Engineer: The target is a calcium-binding protein from Chromatiaceae: MPKHQIDEEREERIETEVLVDTYNDEEAVAGWSCYLGEKLSFPFQARCIKESQRSPLKLGETVQVLGMINDDECLTDMAVEVAWAGRTCGVPLSHLQGIDVDEQTAEAIADWQYWLASGNRL

The starting nanobody, numbered sequentially along its chain: QVQLQESGGGLVQAGGSLRLSCAASGRTFKDLSIGWFRQAPGKEREFVAAVDAFDGSTYYADSVKGRFTISRDNAKNTVFLQMNSLKPEDTAVYYCAGGYAVVEPSIESWYDYWGKGTQVTVSS

Predicted starting complex, target first:
Amino acid sequence: MPKHQIDEEREERIETEVLVDTYNDEEAVAGWSCYLGEKLSFPFQARCIKESQRSPLKLGETVQVLGMINDDECLTDMAVEVAWAGRTCGVPLSHLQGIDVDEQTAEAIADWQYWLASGNRL
Amino acid sequence: QVQLQESGGGLVQAGGSLRLSCAASGRTFKDLSIGWFRQAPGKEREFVAAVDAFDGSTYYADSVKGRFTISRDNAKNTVFLQMNSLKPEDTAVYYCAGGYAVVEPSIESWYDYWGKGTQVTVSS
């Protein structure tokens, strides 16, 4: 069951702009990658909202997001390249939230988070 | 992009009520968690209440629980703070703050957008 309020406008946007003409997991990954790559205004500042063992980021830590990563090893989550500790590394987009980003970027990140929170997976 | 504007402040007698409003601009209001903070003269700004955008959960400082109620109306792009049983200690400038992901609602650094504040004065 979804943990959030149903948002019919967002569901329609995802269906018609992200997942249009998608029929399998690979096409859904491509749809999200294309949508996020187009809508997100890189670079942008973001804050870590979720910790995990596979990420060095701490809750509340600020990073600069540089772009999408198209890596076969990250097929189950949309990954982004971040500037961290004088280097770059890949982290799941779902662990980040934009800081003072434009509304297009904010909306797209929220669309991704909404889709995941609805129980969907790549 | 997102701008927040408070209204509804004023002078009220102890025991009275007041309703503050926080109006937001932009099409992404429904994705903003909204918090209220207040600052009395000579004191640090403190958390009052917040409503999470994602699941609608509400949070309150212990000093206002049972007296204040936060609510939101996404159709009006507005968050309300209903303040009942007001005390002189509630006198402060009240700030509306917004953030797209507020993991710790009482911590100011999670909020990126701030209004200019509205004065609430409670006389004894």
């Amino acid at each position: 069951m979804p943990k959030h309020q149903i948002d019919e406008e967002r569901e329609e946007r995802i269906e018609t702009e992200v997942l249009v003409d998608t029929y399998n997991d690979e096409e859904a990954v491509a749809g999200w990658s294309c949508y996020l790559g187009e809508k997100l205004s890189f670079p942008f500042q973001a804050r870590c909202i979720k910790e995990s063992q596979r990420s060095p980021l701490k809750l509340g830590e600020t990073v600069q997001v540089l772009g999408m990563i198209n890596d076969d090893e990250c097929l189950t989550d949309m990954a982004v390249e971040v500037a961290w500790a004088g280097r770059t590394c890949g982290v799941p987009l779902s662990h980040l939230q934009g800081i003072d980003v434009d509304e297009q970027t904010a909306e797209a990140i929220a669309d991704w988070q909404y889709w995941l929170a609805s129980g969907n997976r790549l | 992009q997102v701008q927040l504007q408070e209204s509804g402040g004023g002078l009220v007698q102890a025991g009275g009520s007041l309703r503050l409003s926080c109006a937001a601009s932009g099409r992404t209001f429904k994705d903003l968690s909204i918090g209220w903070f207040r600052q009395a003269p000579g004191k640090e700004r403190e958390f009052v209440a917040a409503v999470d955008a994602f699941d609608g959960s509400t949070y309150y400082a212990d000093s206002v629980k049972g007296r204040f109620t936060i609510s939101r109306d996404n159709a009006k792009n507005t968050v309300f703070l209903q303040m009942n049983s007001l005390k002189p200690e509630d006198t402060a400038v009240y700030y509306c703050a917004g953030g797209y992901a507020v993991v710790e609602p009482s911590i100011e650094s999670w909020y990126d957008y701030w209004g200019k504040g509205t004065q609430v004065t409670v006389s004894s």

Analyst: Every structure and outcome here is a prediction, with no binding measurements behind it.

Engineer: What does the first step, R27N with F54Q in the binder, do?

Analyst: R27, in CDR1, contacts the target's E103 and forms a salt bridge with E107, while F54, in CDR2, rests against target H4 and A117. The pair ranks far worse, with no reliable pose. Losing a charge pair, a hydrophobic contact or both could explain it.

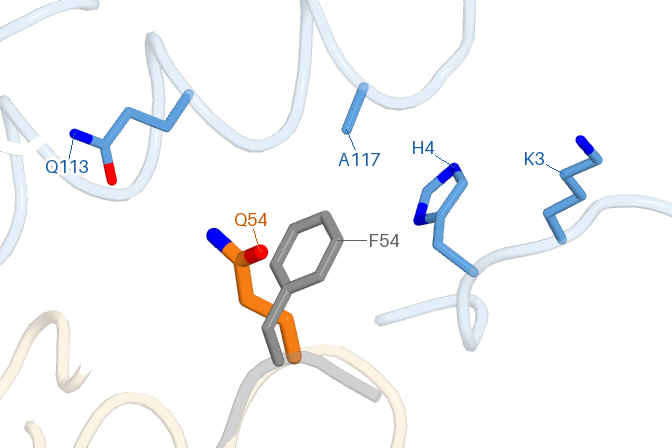
F54Q near target H4 and A117, with the old side chain gray, the new one orange and target residues blue. These views use one predicted model apiece and draw its polar contacts as dashes; the discussion ignores those that don't recur across predictions.

Engineer: How about G26L with Y100E?

Analyst: G26, in CDR1, only grazes target E103. Y100, in CDR3, lies against target Q97 and A106. The predicted effect is strongly negative, and the binder has no convincing placement. Glutamate may suit this acidic neighborhood poorly, though this step cannot separate the substitutions.

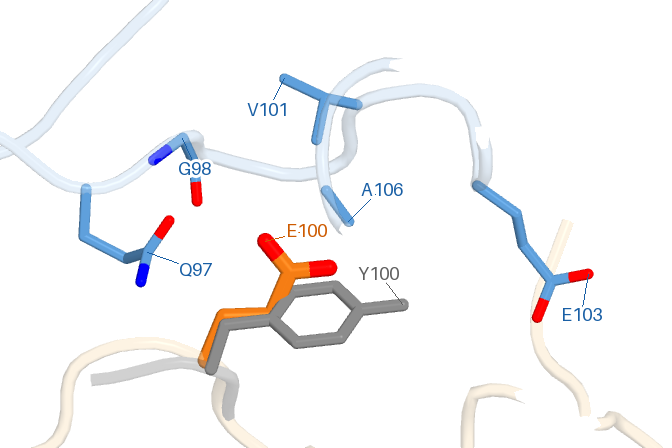
Y100E laid onto the earlier pose, near target Q97, E103 and A106.

Engineer: And Y100V alone, replacing the ring beside target Q97 and A106?

Analyst: It scores far below the start, and the pose becomes uncertain. Valine is hydrophobic but short, so it probably cannot cover the surface that tyrosine does.

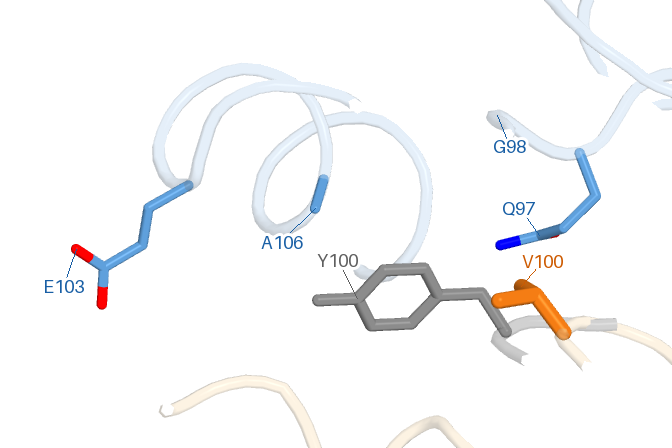
Y100V near target Q97 and A106.

Engineer: What happens with Y100T plus W110Y?

Analyst: Besides Y100, this replaces a CDR3 tryptophan spread across target R47, I49, L59 and G60. The design ranks far worse and finds no dependable pose. Both side chains shrink, and either could be responsible.

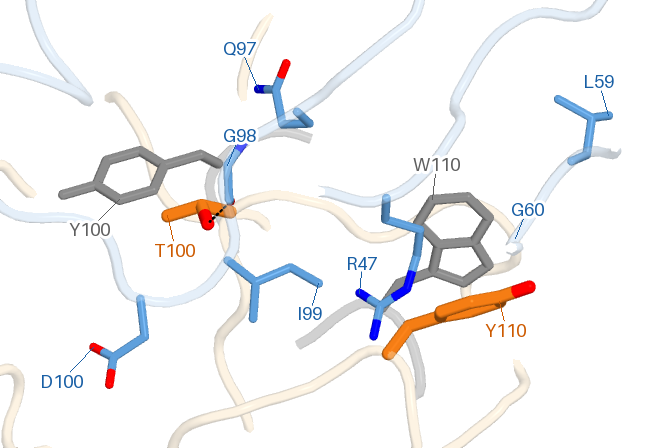
W110Y and Y100T near target R47, L59, G60 and Q97.

Engineer: What about S109T and Y113F, both in CDR3?

Analyst: S109 brushes target R47, and Y113 leans on target D100. The result scores below the start. T109 gains a backbone hydrogen bond to R47 and F113 stays against D100, so the contacts don't explain the drop.

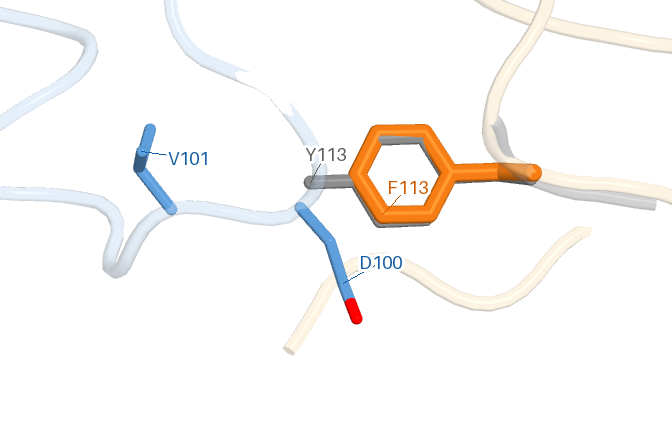
Y113F near target D100 and V101.

Engineer: What does Y100T do by itself to the contact with target Q97 and A106?

Analyst: The predicted effect is strongly negative, again without a trustworthy pose. This substitution could therefore account for the earlier result with W110Y. A hydroxyl on a short side chain apparently cannot replace the ring. The start remains the running best.

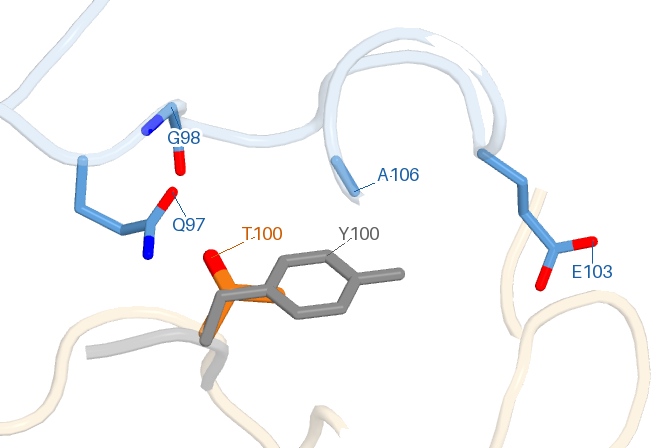
Y100T laid onto the earlier pose, near target Q97 and A106.

Engineer: How do F54L and D55W fare in CDR2?

Analyst: F54 sits against target H4 and A117, while D55 hardly reaches target K3. The pair ranks better and becomes the running best. L54 keeps the old partners and adds target Y114 and a backbone-to-backbone hydrogen bond with Q5. W55 covers target P2, K3, H4 and A117. Broader packing between the target's N-terminal loop and helix probably outweighs the hydrogen bonds that binder T28 loses to target E103, though neither substitution can be credited alone.

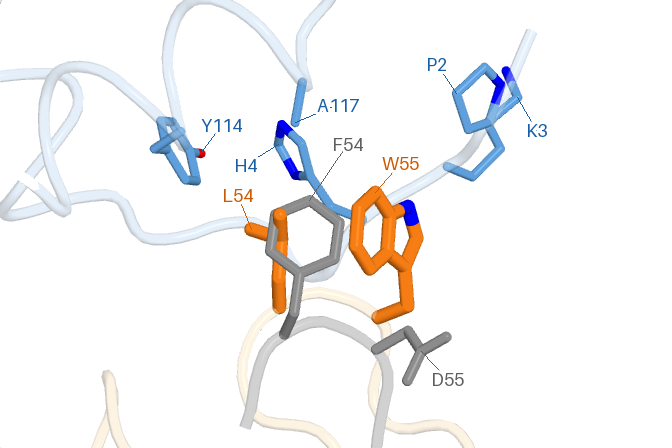
F54L and D55W near target P2, K3, H4, Y114 and A117.

Engineer: From there, what about L54N with Y100E?

Analyst: L54 has the contacts just described, and Y100, still against target Q97 and A106, now also makes a backbone hydrogen bond to Q97. The variant scores far below the running best, with its placement unresolved. Both substitutions put polar groups where larger nonpolar surfaces sat, which may undo that packing.

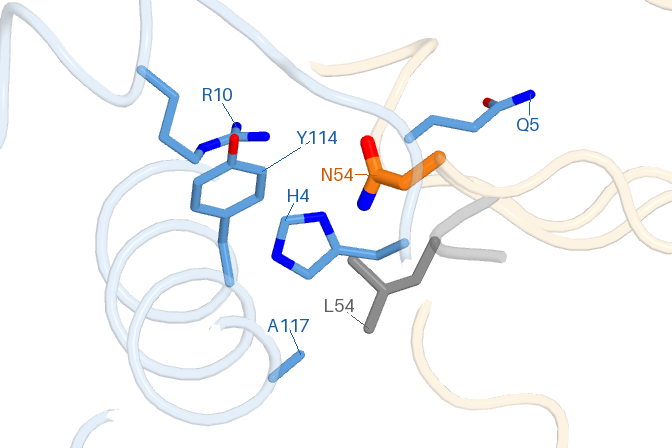
L54N laid onto the earlier pose, near target H4, Q5, Y114 and A117.

Engineer: And D31Q with Y113A?

Analyst: D31, in CDR1, forms a salt bridge with target R10 and touches A110. Y113 lies against target D100 and hydrogen-bonds to its backbone. The predicted effect is about neutral, so the running best stays. The pose shifts: Q31 hydrogen-bonds to the backbone of target D100 and V101, and binder T28 also reaches D100. A113 has no lasting contact, and binder R27 leaves target E103 and E107. The gains seem to offset the losses.

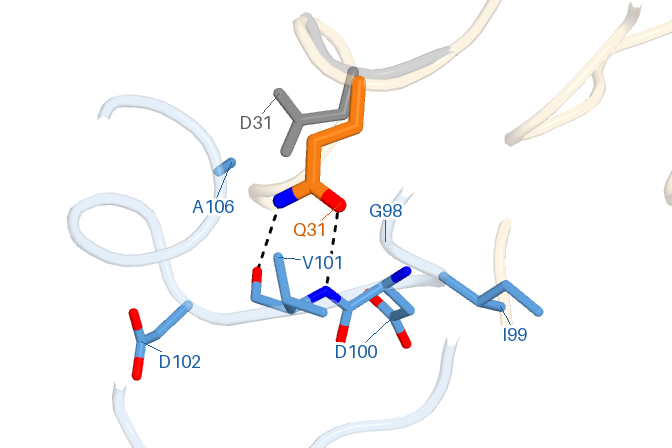
D31Q near target D100, V101 and A106, with the old binder laid onto the new pose.

Engineer: What does G26L do alone, where glycine only skims target E103?

Analyst: It ranks better and is carried forward. L26 rests against E103, and binder T28 regains its hydrogen bonds to that residue, although binder R27 loses a salt bridge there and binder K30 loses packing against target D7. Leucine may steady CDR1 by covering the nonpolar stem of the glutamate. This also points to Y100E as the trouble in their earlier pairing.

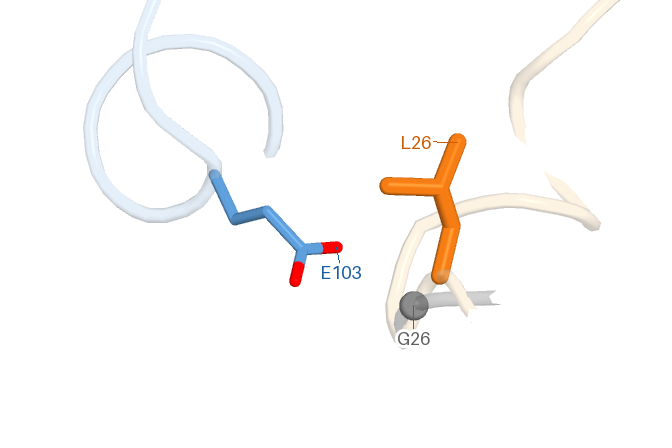
G26L beside target E103.

Engineer: What about L26G together with A101V?

Analyst: L26 contacts target E103, and A101, in CDR3, sits against target I49 and Q97. The predicted effect is strongly negative. G26 is back to grazing E103, and V101 keeps alanine's partners, but binder Y100 loses its backbone hydrogen bond to Q97. Reversing the leucine gain probably contributes, and the branched valine may also crowd the loop.

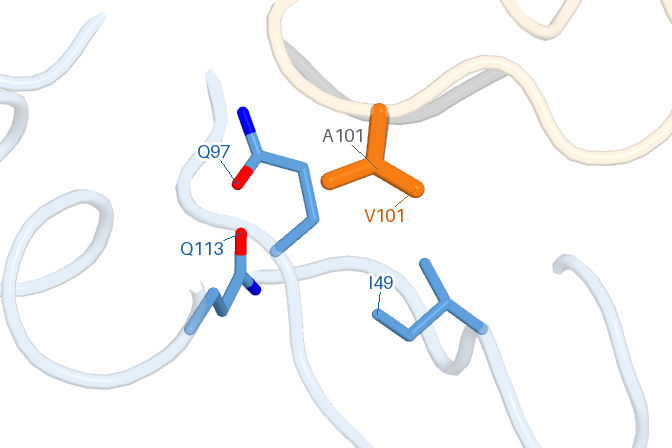
A101V near target I49 and Q97.

Engineer: How do E104D and W110Q compare?

Analyst: E104, in CDR3, has no persistent target contact, while W110 spans target R47, I49, L59 and G60. The pair scores above the running best and replaces it. D104 still makes no stable contact, and Q110 touches only R47. Elsewhere, binder A101 gains a backbone hydrogen bond to R47 while leaving I49, binder V103 reaches R47, and binder Y100 trades target Q97 for V101. Removing the bulky ring may let CDR3 settle differently, but the aspartate could also shape the loop.

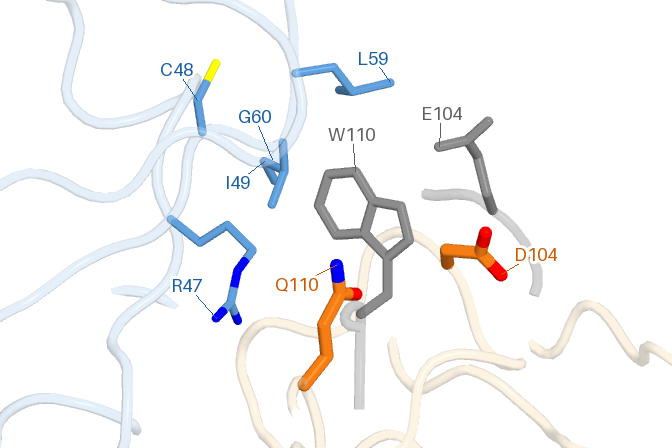
W110Q and E104D, with target R47, I49, L59 and G60.

Engineer: And K30Y with W55Y?

Analyst: K30, in CDR1, forms salt bridges with target D7 and E9, although it sits near the like-charged R10. W55 covers target K3, H4 and A117. This design ranks worse. Y30 makes only glancing contact with D7 and R10, Y55 keeps tryptophan's partners, and binder T28 slips off target E107. The lost salt bridges are a plausible cause, though the smaller ring at 55 may matter too.

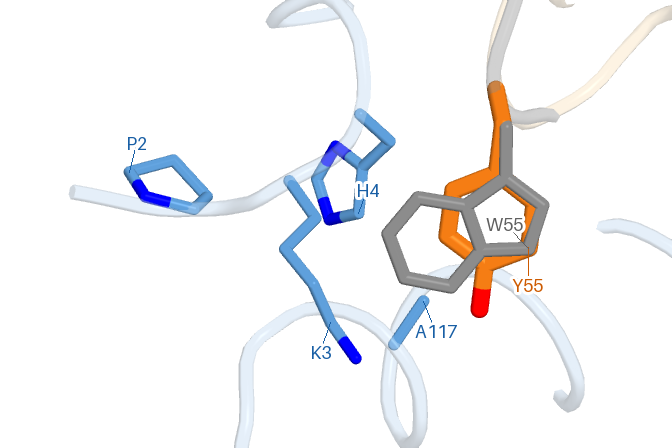
W55Y near target K3, H4 and A117.

Engineer: What comes of T28R with Y113Q?

Analyst: T28, in CDR1, hydrogen-bonds to target E103 and nestles against E103 and E107. Y113 touches and hydrogen-bonds to target D100. The variant scores far below the running best, and no credible pose emerges. Arginine complements glutamates in charge but may be too large for threonine's place. The loss of Y113 could also contribute.

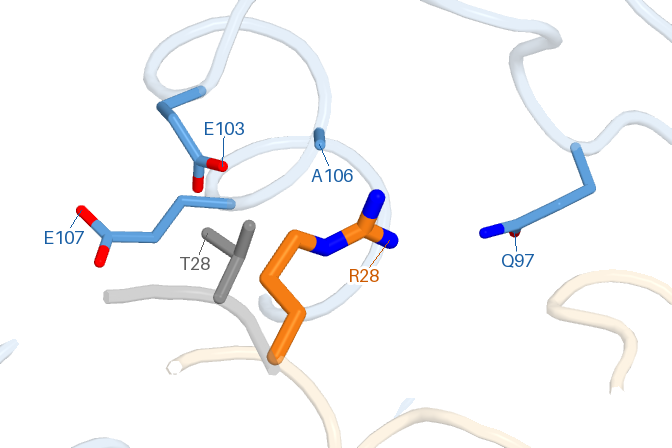
T28R near target E103 and E107.

Engineer: How about W55Y with Y100L?

Analyst: W55 lies on target K3, H4 and A117, and Y100 on target V101 and A106. The pair ranks far worse. Y55 keeps those partners and adds P2, while L100 touches target G98 and A106. Binder T28 loses a hydrogen bond to target E103, and binder Y113 its packing against D100. Given the other results at 100, leucine is the likelier cause, but it isn't isolated.

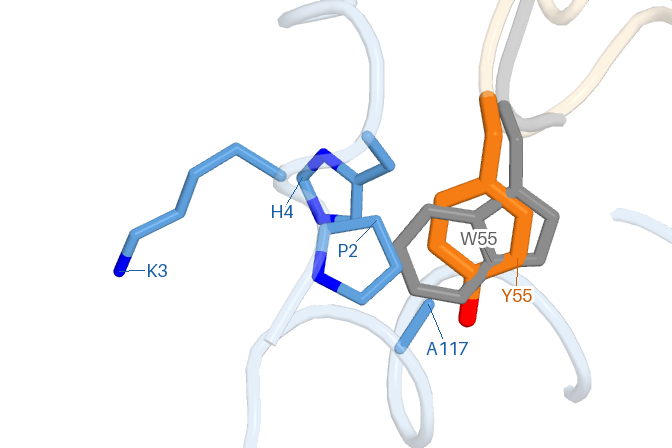
W55Y near target P2, K3, H4 and A117.

Engineer: Which design comes out best overall?

Analyst: The one carrying G26L, F54L, D55W, E104D and W110Q, which ranks far better than the start and has a confidently predicted interface: QVQLQESGGGLVQAGGSLRLSCAASLRTFKDLSIGWFRQAPGKEREFVAAVDALWGSTYYADSVKGRFTISRDNAKNTVFLQMNSLKPEDTAVYYCAGGYAVVDPSIESQYDYWGKGTQVTVSS

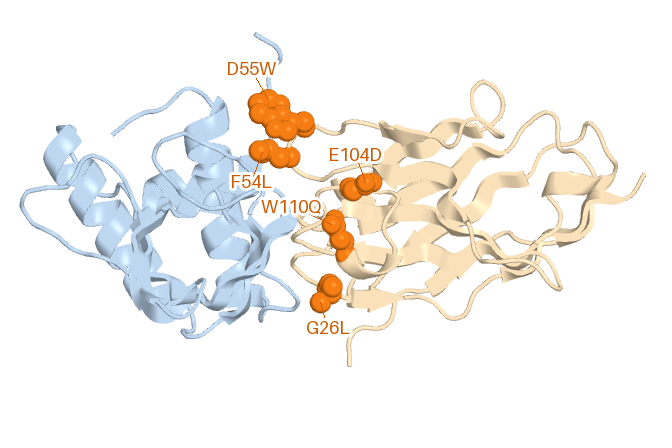
The final complex, target pale blue and binder pale orange, with side chains that differ from the start as orange spheres.

Engineer: So what does this target want from a binder?

Analyst: The predictions favor a CDR1 fitted to target E103 and E107, with leucine at 26, positively charged R27 and small, hydrogen-bonding T28. Binder K30 pairs with target D7 and E9, and binder D31 with target R10, although a shifted pose tolerates glutamine at 31.

In CDR2, they favor hydrophobic L54 and a broad ring, W55, against the patch around target H4 and A117.

In CDR3, the clearest preference is tyrosine at 100, against target V101 and A106. Small A101 and V103 meet the surface around target R47, and binder D112 and Y113 hydrogen-bond to target D100. Position 110 needs no large ring, at least when glutamine there accompanies D104.

Above all, the predictions argue against smaller or acidic replacements for Y100. On weaker evidence from paired substitutions, they also disfavor polar residues at 54, extra bulk at 28 or 101, and removing the positive charges at 27 and 30.